# An antibody interface on a bacterial sulfur carrier

The target was the sulfur carrier subunit of bacterial molybdopterin synthase, a small protein involved in making the molybdenum cofactor.

Target sequence: MIQVKVKCFSQVKYVLGKDEMSLALEPGTTSAELEELVRNQAQGKLDKVTLRIAVNQKYIPAEIELKNGDEVAFIPPVQGG

The site comprised a strand from Met21 to Leu25, the loop following it, and a helix running from Glu33 to Gln41, with Lys18 and Gln43 nearby. The binder was an antibody Fv, numbered sequentially along each chain. Its residues are labelled VH or VL, and unlabelled residues belong to the target.

Starting design: VH: QVQLQQSGPGLVKPSGTLSLTCAVSGASKHSKMGASWVRQSPGRGLEWIGGIPRSGTTVYSPSLKSRVTMSVDQPKNQFSLHLTSVTAADTAVYYCARLQAAIWYWGQGTLVTVSS VL: DIQLTQSPSSLSVSVGDRVTITCRASQALSNSLAWYQQKPGKAPKLLLYAVSNLQSGVPSRFSGSGSGTDFTLTISSLQPEDFATYYCQHHSEKLFFGGGTKVEIK

All structures and binding effects here were computed, and none is an experimental finding. Each mutant was built from the current lead, initially the starting design, and compared with it.

## CDR-H2, CDR-H3 and CDR-L2 at the loop and helix

VH Ser55 to Asp, together with VH Ile103 to Pro, came out far behind in the prediction. The serine had only grazed Pro27, while the isoleucine had rested on Leu37. The mutant could not be placed reliably on the target, leaving no new contacts to separate the two effects.

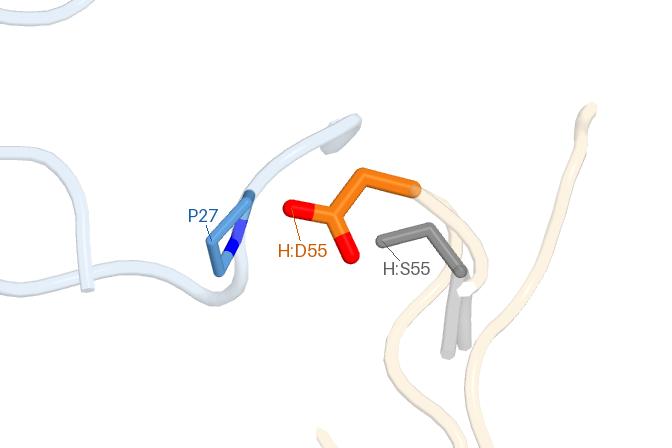
VH Ser55 to Asp beside Pro27, with the old side chain gray, the new one orange and target residues blue. Dashes in these pictures mark polar contacts in a single prediction; a bond that most other predictions lack is treated as absent in the text.

With VH Arg54 to Asn alone, computed binding went down. The arginine had lain along Glu26 and Gly28, hydrogen-bonded to the Gly28 backbone and formed salt bridges with Glu26 and Glu33. Asparagine made hydrogen bonds to Glu26 and the Pro27 backbone, but probably lacked the length and charge that suited this acidic patch.

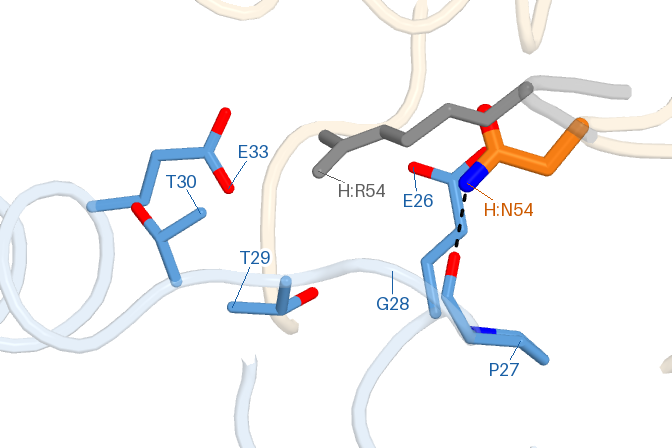
VH Arg54 to Asn, with the target loop from Glu26 to Thr30 and Glu33.

VH Ile103 to Phe gave a predicted loss. Isoleucine had packed against Leu37, whereas the ring only brushed Leu37 and Gln41. New contacts from VH Tyr105 to Asn40 and VL Ser56 to Gln41 did not compensate, suggesting that shape mattered here as well as hydrophobicity.

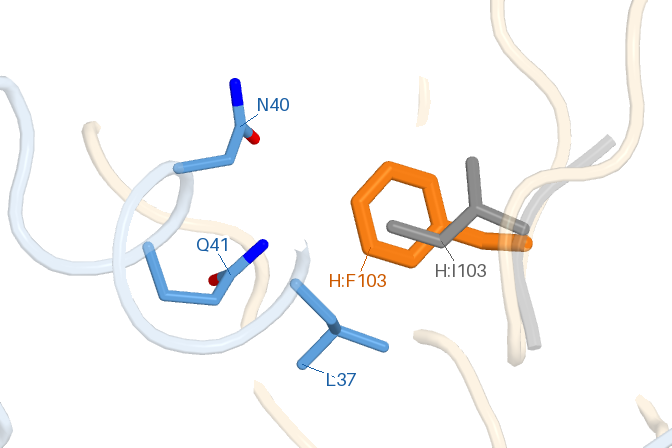
VH Ile103 to Phe, with Leu37, Asn40 and Gln41.

A mutant combining VH Arg54 to Phe with VL Leu54 to Gly ranked far worse. No credible binding arrangement emerged. Phenylalanine could not supply the arginine's salt bridges, and glycine may have loosened a backbone that had hydrogen-bonded to Gln41, but neither effect was isolated.

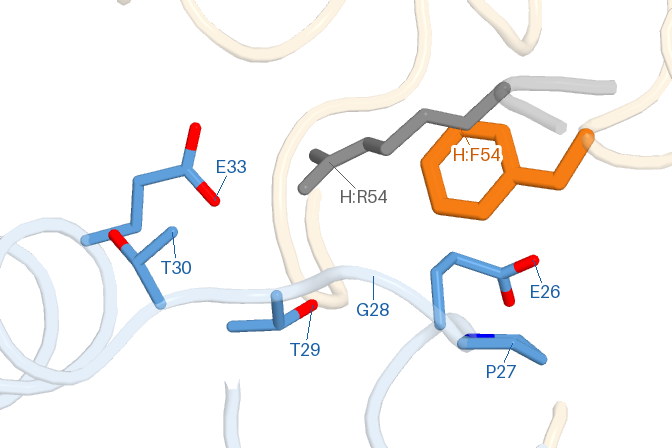
VH Arg54 to Phe, with Glu26 through Thr30 and Glu33.

VL Ser32 to Asn with VL Ser56 to Asp scored below the current lead. The asparagine turned a marginal contact with Ala24 into closer packing. The aspartate still lay against Gln43 but lacked the serine's backbone hydrogen bond to Gln41, a possible source of the decline.

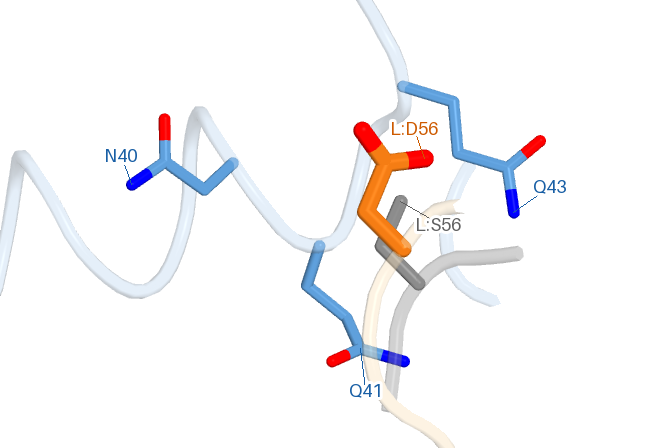
VL Ser56 to Asp, with Asn40, Gln41 and Gln43.

Computed binding fell when VH Gly34 to Ser was paired with VH Arg54 to Ile. The serine added a hydrogen bond to Glu26, and the VH Ser31 backbone gained one to Glu33. Isoleucine, however, kept only the packing on Glu26, and VL Asn31 lost its bond to Ser22. As with asparagine, the missing salt bridges offered a likely explanation.

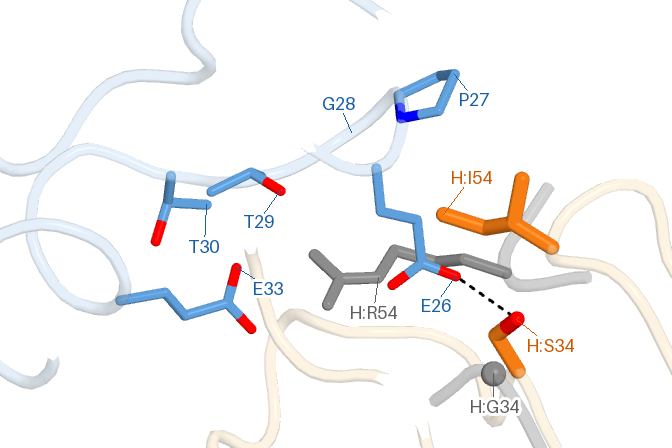
VH Arg54 to Ile and VH Gly34 to Ser, with Glu26 through Thr30 and Glu33.

## The strand and the edges of the site

VL Ser30 to Ala and VL Ala50 to His together ranked worse. The first edit gave up faint contacts with Gln3 and Ala24. The histidine, replacing a residue that had scarcely met the strand, packed on Leu23 and Ala24 and hydrogen-bonded to the Ala24 backbone. Meanwhile VL Asn31 lost its bonds to the Ser22 and Ala24 backbone, and VH Ile103 left Leu37. The larger side chain may have displaced more than it added.

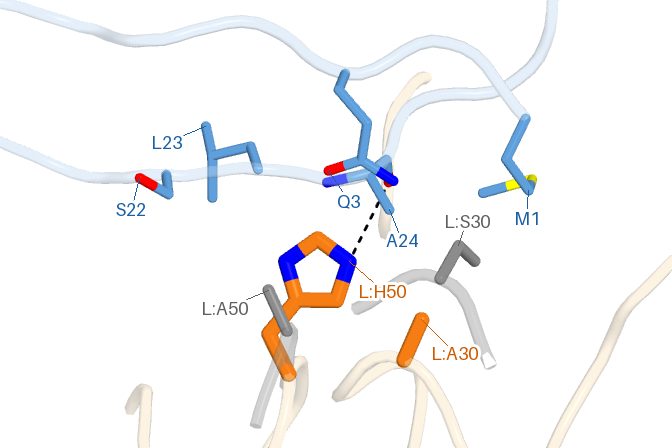
VL Ala50 to His and VL Ser30 to Ala, with Met1, Gln3 and Ser22 through Ala24.

VH Ser28 to Arg with VH His30 to Phe left computed binding essentially unchanged. The original residues had packed on Glu33 and Thr30 respectively, and neither replacement held a steady contact. VL Asn53 gained packing on Met21, while VH Arg54 lost its salt bridge with Glu26. That bridge and the two CDR-H1 contacts thus appeared dispensable.

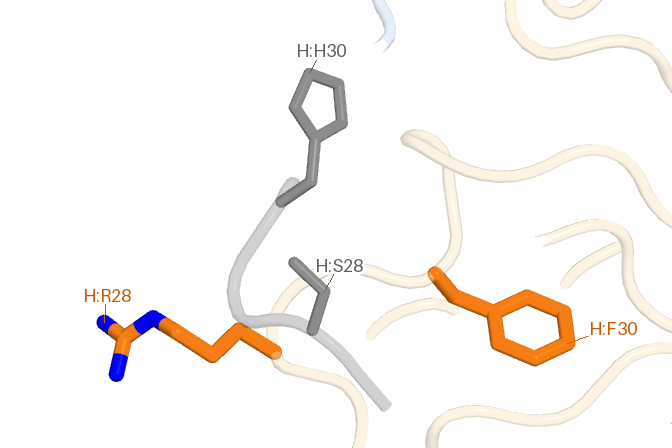
VH His30 to Phe and VH Ser28 to Arg, with the old binder laid onto the new pose.

The pairing of VH His30 to Ser and VL Ser30 to Asn also scored level with the current lead. Packing on Thr30 gave way to a glancing contact with Glu33, and the asparagine stayed as loosely associated with Gln3 and Ala24 as its predecessor. VL Asn31 again lost both strand hydrogen bonds, so their loss alone was unlikely to explain the histidine mutant's decline.

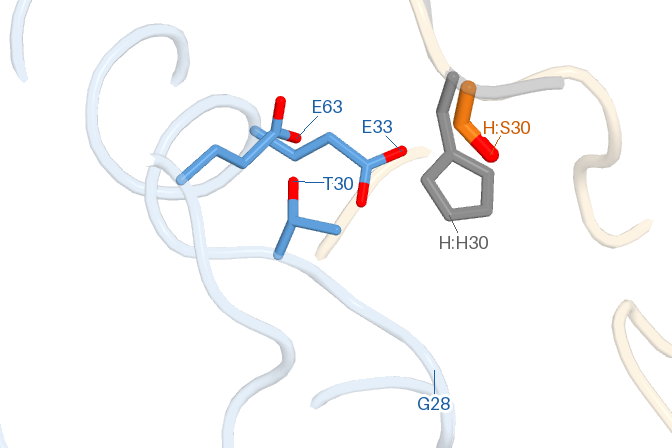
VH His30 to Ser, with Gly28, Thr30, Glu33 and Glu63.

## The CDR-H3 and CDR-L2 flanks of the helix

VH Ala102 to Phe with VH Ile103 to Gln brought a large predicted loss. The alanine had sat in light contact with Leu23, Ala24, Leu25 and Leu37, and the mutant's position on the target could not be established. A ring may have crowded this recess, while glutamine put a polar group where isoleucine had met Leu37. Either could have been responsible.

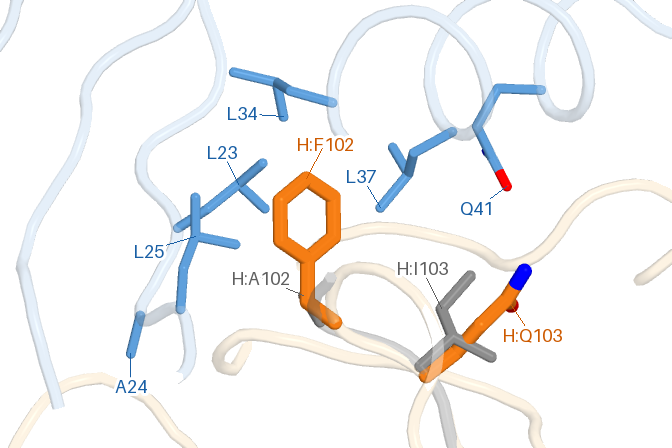
VH Ala102 to Phe and VH Ile103 to Gln laid onto the earlier design's pose, with Leu23 through Leu25, Leu34, Leu37 and Gln41.

VL Ser30 to Thr, combined with VL Ser56 to Asp, came out behind in the prediction. Threonine kept the faint contacts with Gln3 and Ala24, and aspartate exchanged the backbone bond to Gln41 for a hydrogen bond to Gln43. Elsewhere, packing on Leu23 and Met21 was gained and the Glu26 salt bridge lost. Both mutants carrying this aspartate had lost the Gln41 bond, which implicated the edit without isolating it.

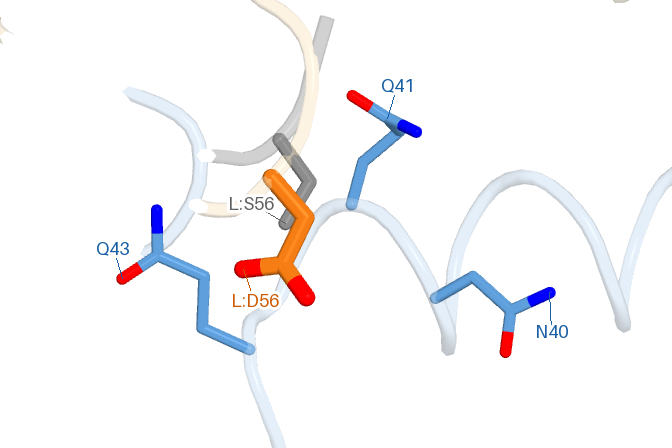
VL Ser56 to Asp, with target residues Asn40, Gln41 and Gln43.

VL Ser32 to Ala with VL Ser52 to Asp ranked better and became the current lead. Alanine skimmed Ala24 much as serine had. Position 52, previously without a steady contact, now just reached Lys18. Attraction between opposite charges was plausible, but such slight contacts did not explain the result.

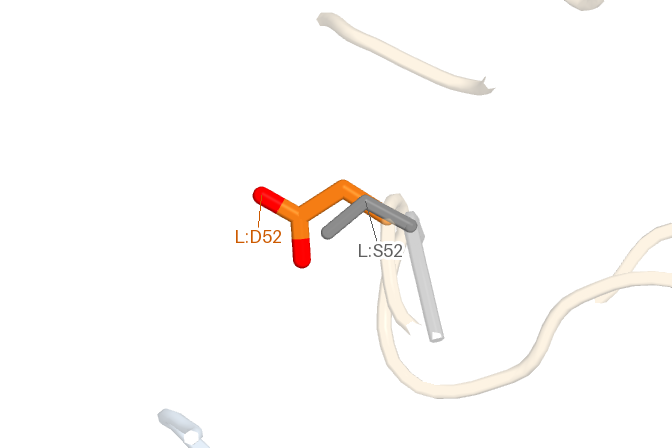
The VL Ser52 to Asp edit.

For VH Gln100 to Leu, computed binding went up, and the edit was carried forward. Glutamine had made a hydrogen bond to Glu36, whereas leucine packed across Glu36, Leu37 and Asn40. Covering the helix with a nonpolar side chain was apparently worth more than an exposed polar bond. VH Val2 and VH Met33 also gained helix contacts, although the Glu26 salt bridge, the VL Asn31 bond to Ser22 and the VL Tyr49 packing on Leu37 were lost.

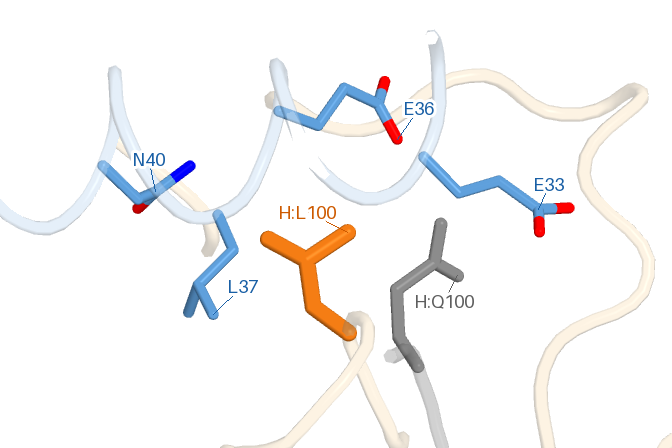
VH Gln100 to Leu, with Glu33, Glu36, Leu37 and Asn40.

## CDR-H1 and CDR-H2 near the glutamates

VH Gly34 to Ser with VH Pro53 to Arg gave a predicted gain, and both edits entered the current lead. Each position made only marginal contact with Glu26, before and after. The visible changes lay elsewhere: VL Asp52 formed a salt bridge and a backbone hydrogen bond with Lys18, VL Asn31 regained Ser22, and the VH Val2 and VH Met33 contacts disappeared. A shift in the fit or added positive charge near Glu26 may have helped, but neither edit could be credited alone.

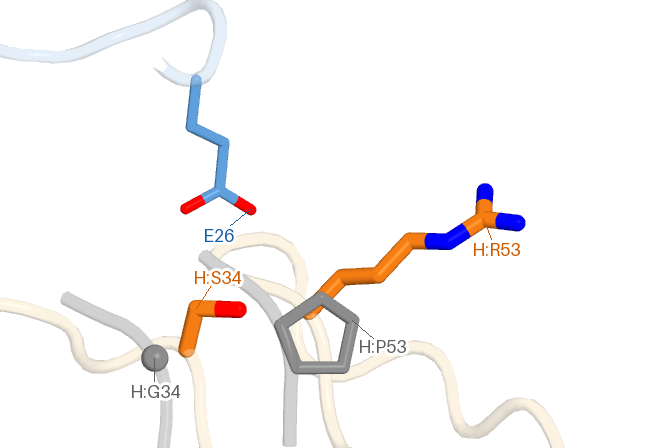
VH Gly34 to Ser and VH Pro53 to Arg, with Glu26.

VH Gly26 to Asn made no appreciable difference to the prediction and was not retained. Both residues lay at the fringe of the site, hardly reaching Glu36.

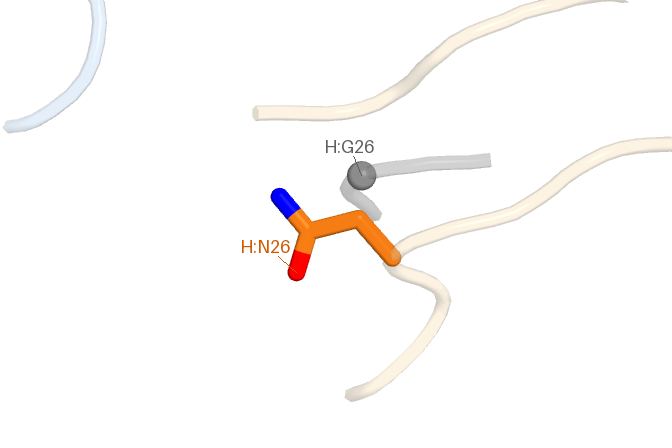
The VH Gly26 to Asn edit.

## The resulting interface

The best design overall carried VH Gly34 to Ser, VH Pro53 to Arg, VH Gln100 to Leu, VL Ser32 to Ala and VL Ser52 to Asp. It ranked far better than the starting design, and its interface was predicted with confidence.

Final design: VH: QVQLQQSGPGLVKPSGTLSLTCAVSGASKHSKMSASWVRQSPGRGLEWIGGIRRSGTTVYSPSLKSRVTMSVDQPKNQFSLHLTSVTAADTAVYYCARLLAAIWYWGQGTLVTVSS VL: DIQLTQSPSSLSVSVGDRVTITCRASQALSNALAWYQQKPGKAPKLLLYAVDNLQSGVPSRFSGSGSGTDFTLTISSLQPEDFATYYCQHHSEKLFFGGGTKVEIK

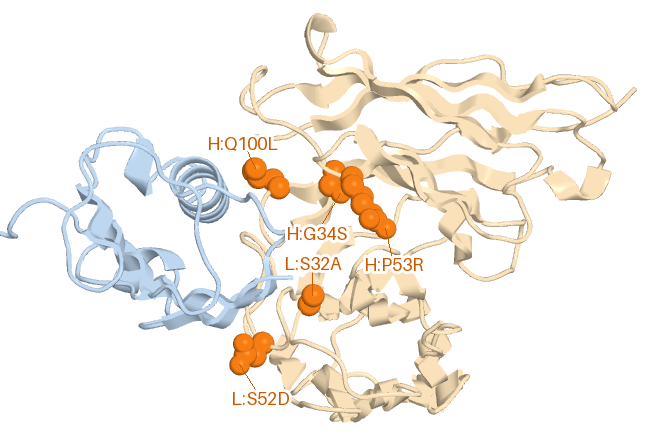
The whole final complex, with the target pale blue, the binder pale orange and side chains that differ from the start as orange spheres.

The predictions favored a compact, nonpolar CDR-H3 against the helix and strand. In the final model VH Leu100 covered Glu33 and Glu36, VH Ala101 met Leu34 and Leu37, VH Ala102 lay on Leu23, and VH Ile103 packed on Leu37 and Gln41. Single edits supported leucine over glutamine at VH 100 and isoleucine over phenylalanine at VH 103.

Around this core, the predictions favored complementary charge. VH Arg54 bridged to Glu33 and bonded to the Gly28 backbone, while VL Asp52 paired with Lys18, although its benefit was never tested alone. VL Asn31 bonded to the strand backbone, VL Tyr49 covered Met21, Leu23 and Gln41, and VL Gln55 and VL Ser56 hydrogen-bonded to Gln41. VH 26, 28 and 30 tolerated the substitutions tried.

The clearest changes to avoid were removing the arginine at VH 54 and replacing the isoleucine at VH 103, since every such mutant lost computed binding. On the weaker evidence of paired edits, the predictions also disfavored aspartate at VL 56 and bulky rings at VH 102 or VL 50.